# Designing a minibinder for 4-diphosphocytidyl-2-C-methyl-D-erythritol kinase

The target is 4-diphosphocytidyl-2-C-methyl-D-erythritol kinase from Hyphomicrobiaceae.

Target sequence: MPPKPEFAPAKINLTLEILGRRSDGYHELRSLVAFAADAGDRLTLTGDTPALTKVEGPFANALGHANLVDATVETLTRILPNVILGGLTLEKNLPVAAGIGGGSADAAAALRLLSAVHPEIARLDLPVIARTLGADVPVCLRSRSAMMTGIGETIVDVGLPGEIFAILANPLIEVPDNKTAEVFRRLRAQPFPADATTERPPVLSSIGELIRYAATRGNSLEAPARELFPQIGVMLSELAKLPRCRLAQLSGAGPTCFALFDTQQAASHGVRVLKATWPQWWVAATRLI

Starting binder: MKIDKEMIKLFKIFFKYLLERIKKSKDDGDDSDEEREKAIKDFYDGFEKIYKRHIKNKYYDDL

The two are predicted to dock like this:
């Protein structure tokens, strides 16, 4: 019997505040993140012998030669050279370089999948390994709503106030290899203050509180991302017009945007509207977790 | 080049498994200079490769 696939949910920055540029070149951030229960990649252990990951699915061709699943396997192999990890198959359902953490989610899924099969991997400090694979990999390891701070490595659970539904939308345009770096360059962030204090994560007791929190904090990268990809402005306007839409904002550095809804029916209806008007867009409805 | 807290933690993981590899080889009867040199080379090559990837990931590639 083939092993059960490991799910790699999209990561959504419900907020993204860039607090400042550090002397080491990283940016301090504060981001409320949630995960898409119904939109993600899938990873399966499908071979007994080491091999490059087989990539399938609608975005397989867009994924580059080097992917984070292969980087994960390489890292584990170099730590544990006597452990035979086998081969993996990745079903790439999320658009690449999309601002929704697809590669980081895939790496985290690989860590979870391989640790479930190999006790030697289960005993490793997986959060430390995750950090070496990418800034977003640690938060994807748990794939639960959380506040991310620091450069993304400090994670505190933040519960969602009940059932919340979203649309993810992406224009499927050409994205340069250095998209995120270019968006940060255009932001021209001020230096991070040496005397900055830590804010406590919010307690969000209702969807109204979540919507107000997310609208107030916004996404610091939206303005520079819209300069680089004018389609983001169009997409945000179209999402905001959807019936029952409570909020539409950018995720990450884009170009994926999200919209929030109270009900599954409202989100599903919005997807049908968007597909009729914008058949070239990638759109997906999901429950948030 | 700066060595951040995460790379120090990674170094400790690699070093721990280097020592375990050397001990296991000795317990299995392979206590040669050649085996120790291979283990050290594998440690160095592995750590260096991951360090280079860590530097590349400075810009939140997946954000």
């Amino acid at each position: 019997m083939p092993p059960k696939p490991e799910f790699a949910p999209a990561k959504i920055n419900l907020t993204l505040e860039i607090l400042g540029r550090r002397s080491d070149g990283y940016h301090e951030l504060r981001s409320l993140v949630a995960f898409a229960a119904d939109a993600g990649d899938r990873l399966t252990l499908t071979g007994d012998t080491p091999a490059l990951t087989k990539v399938e699915g609608p975005f397989a061709n867009a994924l580059g030669h080097a992917n984070l699943v292969d980087a994960t396997v390489e890292t584990l192999t170099r730590i544990l050279p006597n452990v035979i990890l086998g081969g993996l198959t990745l079903e790439k359902n999320l658009p690449v370089a999309a601002g929704i953490g697809g590669g980081s989610a895939d790496a985290a899924a690989a860590l979870r999948l391989l640790s479930a099969v190999h006790p030697e991997i289960a005993r490793l400090d997986l959060p430390v390994i995750a950090r070496t694979l990418g800034a977003d990999v640690p938060v994807c390891l748990r794939s639960r709503s959380a506040m991310m701070t620091g450069i993304g490595e400090t994670i505190v659970d933040v519960g969602l106030p009940g059932e919340i539904f979203a649309i993810l939308a992406n224009p499927l345009i050409e994205v340069p290899d250095n998209k995120t770096a270019e968006v940060f360059r255009r932001l021209r962030a001020q230096p991070f203050p040496a005397d900055a204090t830590t804010e406590r994560p919010p307690v969000l007791s209702s969807i109204g509180e979540l919507i107000r929190y997310a609208a107030t904090r916004g996404n610091s990268l939206e303005a520079p991302a819209r300069e680089l990809f004018p389609q983001i402005g169009v997409m945000l306007s179209e999402l905001a017009k959807l019936p029952r839409c409570r909020l539409a904002q950018l995720s990450g550095a884009g170009p994926t945007c999200f919209a929030l809804f109270d009900t599954q029916q409202a989100a599903s209806h919005g997807v049908r509207v968007l597909k009729a008007t914008w058949p070239q867009w990638w759109v997906a409805a999901t429950r948030l977790i | 080049m700066k060595i951040d807290k995460e790379m120090i933690k990674l170094f400790k993981i690699f070093f721990k498994y280097l020592l375990e590899r050397i001990k296991k080889s000795k317990d299995d009867g392979d206590d040669s200079d050649e085996e120790r040199e291979k283990a050290i080379k594998d440690f160095y090559d592995g750590f260096e490769k991951i360090y280079k990837r860590h530097i590349k990931n400075k810009y939140y590639d997946d954000l």

All structures and outcomes here come from computed predictions, not from measurements.

## Round 1

The starting binder, the first baseline, has no reliable placement on the target. What does swapping E to T at position 6, in its first helix, do?

Result: Predicted binding is far stronger, and this becomes the baseline. T6 rests against target R131, though that contact alone hardly explains the gain.

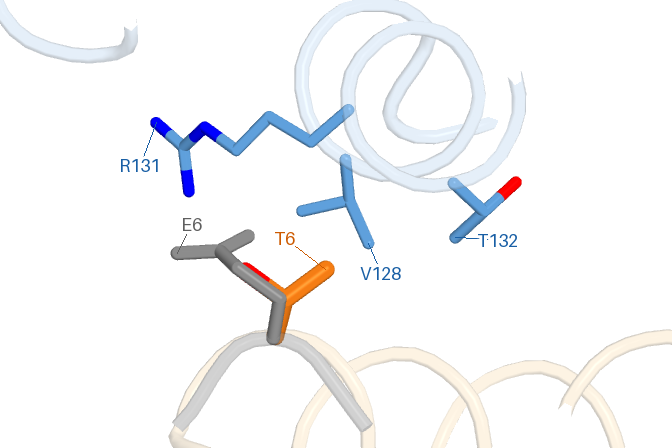
E to T at position 6 near target V128, R131 and T132, with the old side chain gray, the new one orange and target residues blue. Each close-up shows one of several predicted models, with close polar atoms joined by dashes; the text counts only contacts that most of the models share.

## Round 2

Binder R53, in the second helix, touches target A71 and hydrogen-bonds to T75, T132 and the backbones of A71 and T132. How does R to F at position 53 fare?

Result: It scores below the baseline. F53 contacts target L68, A71 and L133, and binder H54 picks up target T132, but these gains apparently cannot replace arginine's hydrogen bonds.

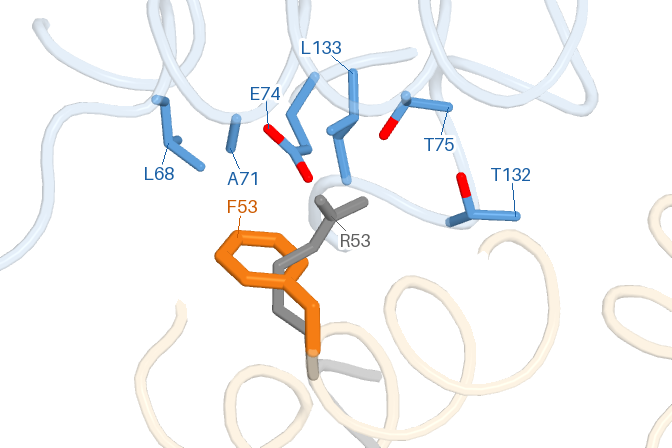
R to F at position 53, with target L68, A71, T75, T132 and L133.

## Round 3

In the binder's first helix, I13 lies against target I79 and V128. In the second, K49 forms a salt bridge with target E74, close to the like-charged R78. What follows from I to V at position 13 plus K to G at position 49?

Result: Predicted binding is weaker, so neither swap is kept. V13 retains target I79 but loses V128, and G49 gives up the salt bridge. Either loss could be responsible, as could glycine's tendency to loosen a helix.

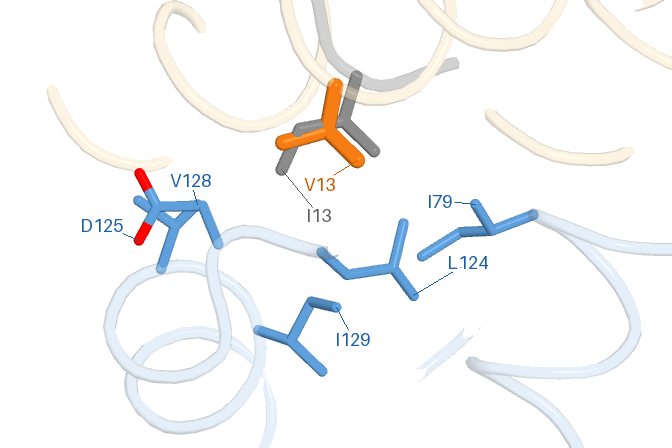
I to V at position 13, with target I79, D125 and V128.

## Round 4

Binder I50, in the second helix, sits against target T75. Does I to V at position 50 matter?

Result: The design scores about level with the baseline, which keeps I50. Valine still reaches target T75, so the smaller branched side chain seems sufficient. Binder R53 loses its bond to the target T132 backbone but gains a salt bridge with E74.

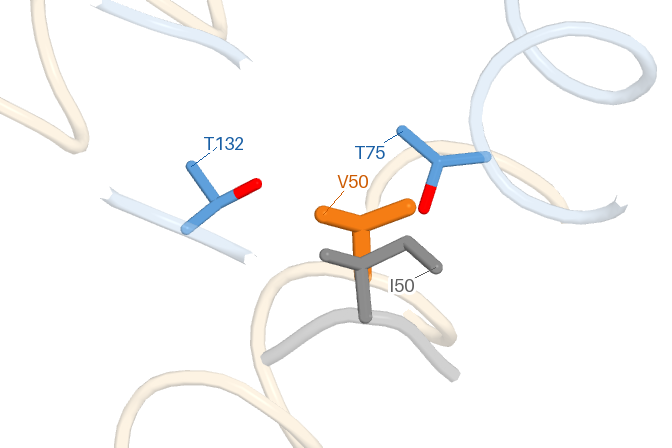
I to V at position 50, with target T75 and T132.

## Round 5

Binder L10, in the first helix, contacts target T132. What happens with L to R at position 10?

Result: The swap is predicted to destabilize the complex greatly and is dropped. The binder can no longer be placed with confidence. A long, charged side chain probably fits poorly where leucine provides nonpolar packing.

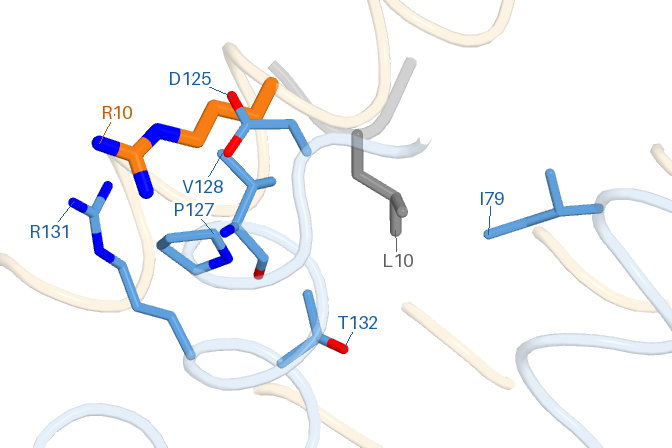
L to R at position 10, laid onto the earlier design's pose, with target I79, V128, R131 and T132.

## Round 6

Binder R53 hydrogen-bonds to target A71, T75 and T132. How does R to V at position 53 compare?

Result: It scores far below the baseline. V53 keeps only the packing against target A71. Binder H54 and N57 gain bonds to the target backbone, while binder M7 and L10 lose target T132. Valine cannot supply arginine's hydrogen bonds, and the lost first-helix contacts may add to the cost.

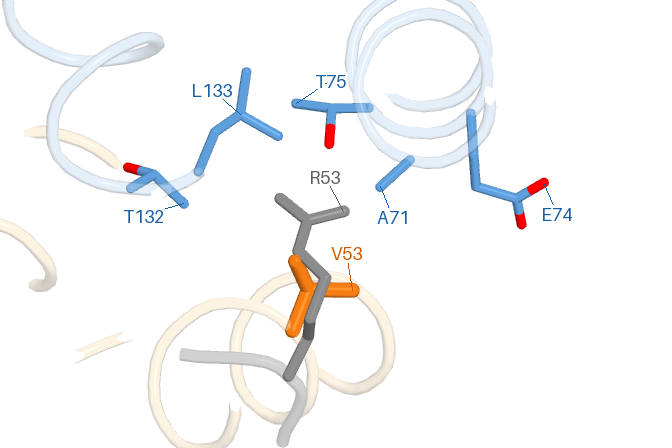
R to V at position 53, with target A71, T75 and T132.

## Round 7

Binder G46, in the second helix, only grazes target R78. What is the effect of G to Y at position 46?

Result: Predicted binding is far weaker, and glycine stays. The variant has no dependable docked position, suggesting that the helix passes too close to the target to accommodate an aromatic ring.

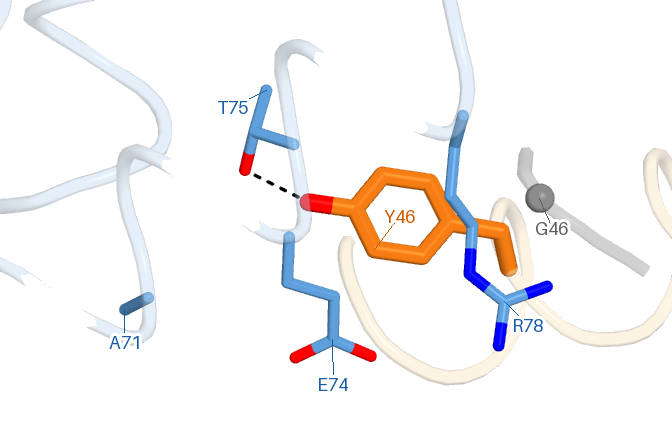
G to Y at position 46, with target A71, E74, T75 and R78.

## Round 8

Binder R21, in the first helix, makes slight contact with target loop residues P81 and N82. Where does R to L at position 21 land?

Result: The variant scores far below the baseline. L21 brushes the same residues, while binder M7 loses target T132 and binder R53 loses its bond to the target A71 backbone. These small changes leave the size of the drop unexplained.

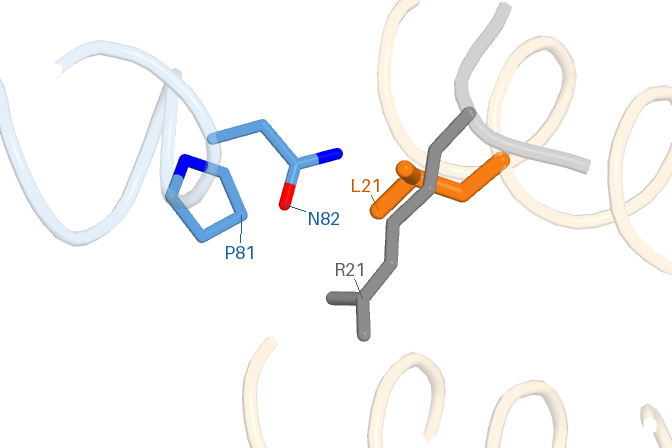
R to L at position 21, with target P81 and N82.

## Round 9

Binder F14, in the first helix, leans on target R78 and I79, whereas binder E37, in the second, has no lasting target contact. What comes of F to M at position 14 with E to N at position 37?

Result: Predicted binding is essentially unchanged, and neither swap carries forward. M14 keeps target I79 but not R78. Binder M7 and L10 lose target T132, L10 replaces binder I13 against target I79, and binder R53 gains a salt bridge with target E74. The gains and losses may roughly cancel.

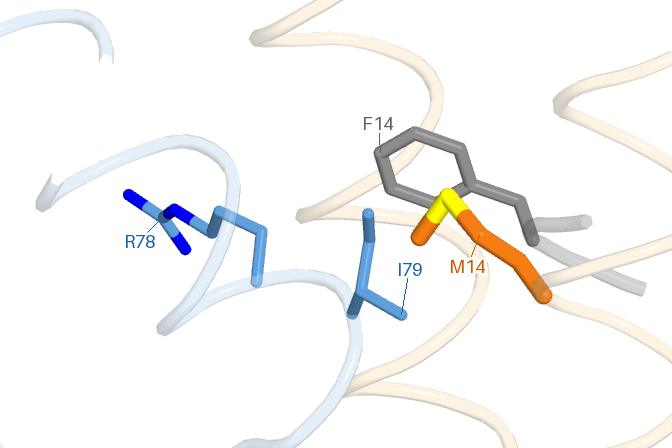
F to M at position 14, with target R78 and I79.

## Round 10

Binder R53 still bonds to target A71, T75 and T132. What does the neutral, polar swap R to Q at position 53 do?

Result: It is predicted to destabilize the complex, so arginine remains. Q53 merely skims target E74, although the backbone of binder K58 gains a bond to target Y26. Glutamine seems too short to reproduce arginine's network.

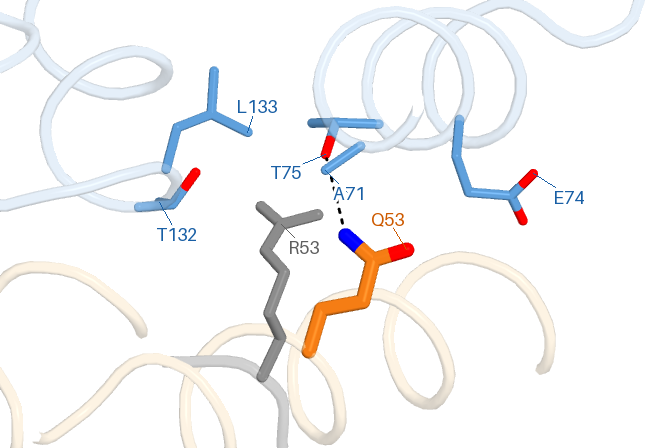
R to Q at position 53, with target A71, E74, T75 and T132.

## Round 11

Binder Y17, in the first helix, contacts target I79, L80 and L124. Binder Y59, in the C-terminal loop, has no persistent target partner. How does Y to A at position 17 with Y to H at position 59 fare?

Result: The pair is predicted to stabilize the complex greatly, giving a new baseline. A17 retains only target I79, and H59 lightly touches target Y26. Binder I13, D42 and Y60 gain contacts with target D125, P81 and H27, respectively. Less bulk at position 17 may let the binder settle better, but neither swap is tested alone.

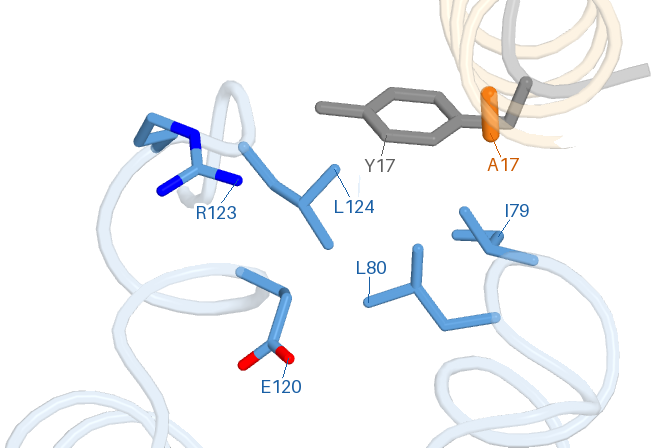
Y to A at position 17, with target I79, L80 and L124.

## Round 12

Binder D62, in the terminal loop, nestles against target G101, G103 and S104, hydrogen-bonding to the G101 backbone and to S104's backbone and side chain. What follows from D to I at position 62 together with K to Y at position 9, a first-helix site touching target V128?

Result: Predicted binding is much weaker, and both swaps are discarded. The binder shifts, with I62 meeting target L16, L29 and F184. Y9 contacts target D125 and V128 and bonds to the D125 backbone, while binder T6 loses target R131. Losing aspartate's polar fit at the glycine-rich site is a plausible cause, but the swaps' effects cannot be separated.

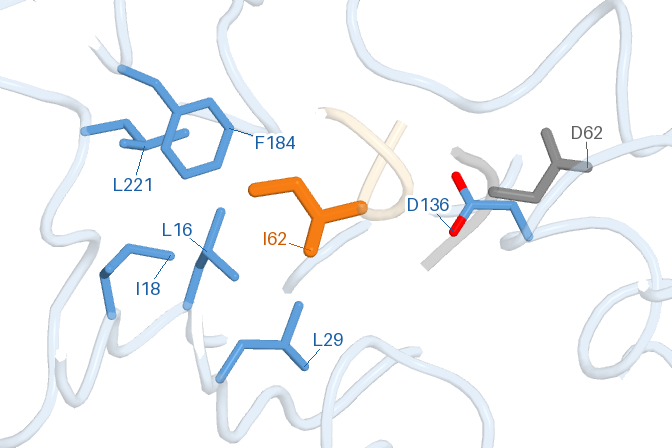
D to I at position 62, with the old binder laid onto the new pose near target L16, L29 and F184.

## Round 13

The binder's last residue, L63, touches target F184, and its backbone hydrogen-bonds to target T180 and A253. What does L to I at position 63 change?

Result: It scores on a par with the baseline, which keeps leucine. I63 holds target F184 but loses those hydrogen bonds. Binder Y60 also loses target H27, and binder D62 its bond to the target S104 backbone. The retained nonpolar contact may help, but why the losses cost so little is unclear.

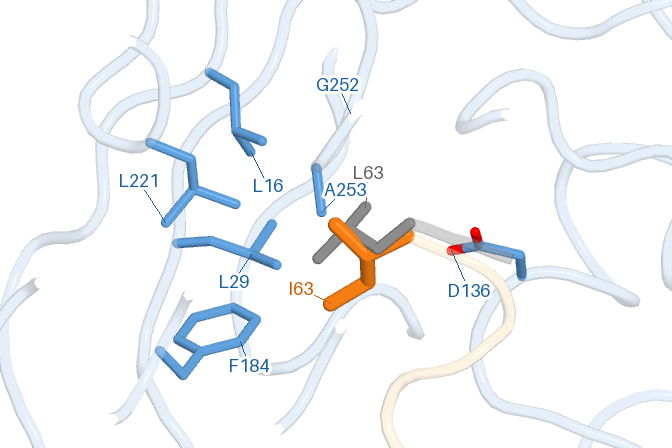
L to I at position 63, with target L29, F184 and A253.

## Round 14

Binder L10 still rests on target T132. How does L to H at position 10 turn out?

Result: The design scores far below the baseline, and no reliable binding arrangement emerges. As with arginine, a more polar, differently shaped side chain seems unable to replace leucine's packing.

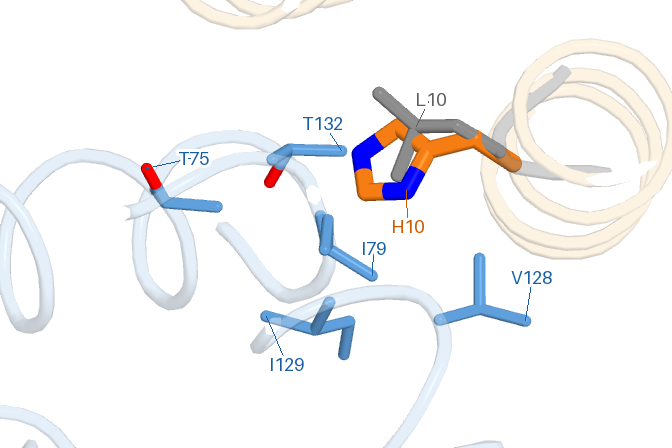
L to H at position 10, with target T75, I79, V128 and T132.

## The resulting design

The best design overall comes from round 11. It carries E to T at position 6, Y to A at position 17 and Y to H at position 59.

Final binder: MKIDKTMIKLFKIFFKALLERIKKSKDDGDDSDEEREKAIKDFYDGFEKIYKRHIKNKHYDDL

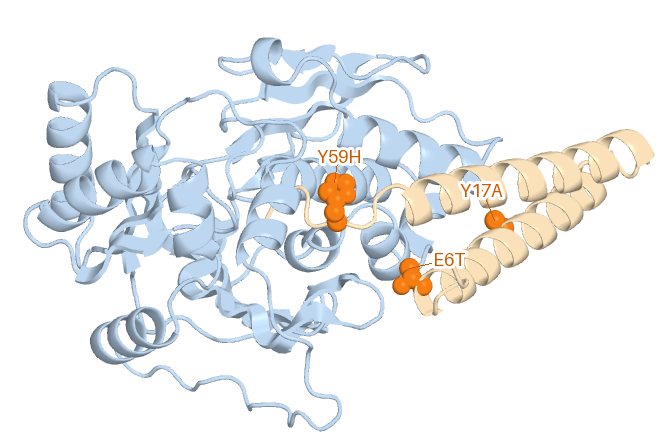
The final complex, with the target pale blue, the binder pale orange and side chains that differ from the start as orange spheres.

## What this target wants

The predictions favor a largely nonpolar first-helix face against target I79, V128 and T132, supplied by binder M7, L10, I13 and F14. They prefer threonine to glutamate at position 6, leucine to arginine or histidine at 10, and arginine to leucine at 21. Binder A17 and H59 are favored as a pair.

On the second helix, they favor the long hydrogen-bond donor R53, which finally engages target A71, E74 and T75, over phenylalanine, valine or glutamine. Position 50 accepts isoleucine or valine. Bulky tyrosine at 46 is disfavored, as is shortening binder I13 and K49 together.

In the modelled terminal loop, aromatic Y60 lies against target Y26, H27, I151 and F184, polar D62 bonds to target G101 and S104, and either leucine or isoleucine at 63 covers target F184. The predictions favor keeping binder D62 and K9 over replacing them jointly with isoleucine and tyrosine.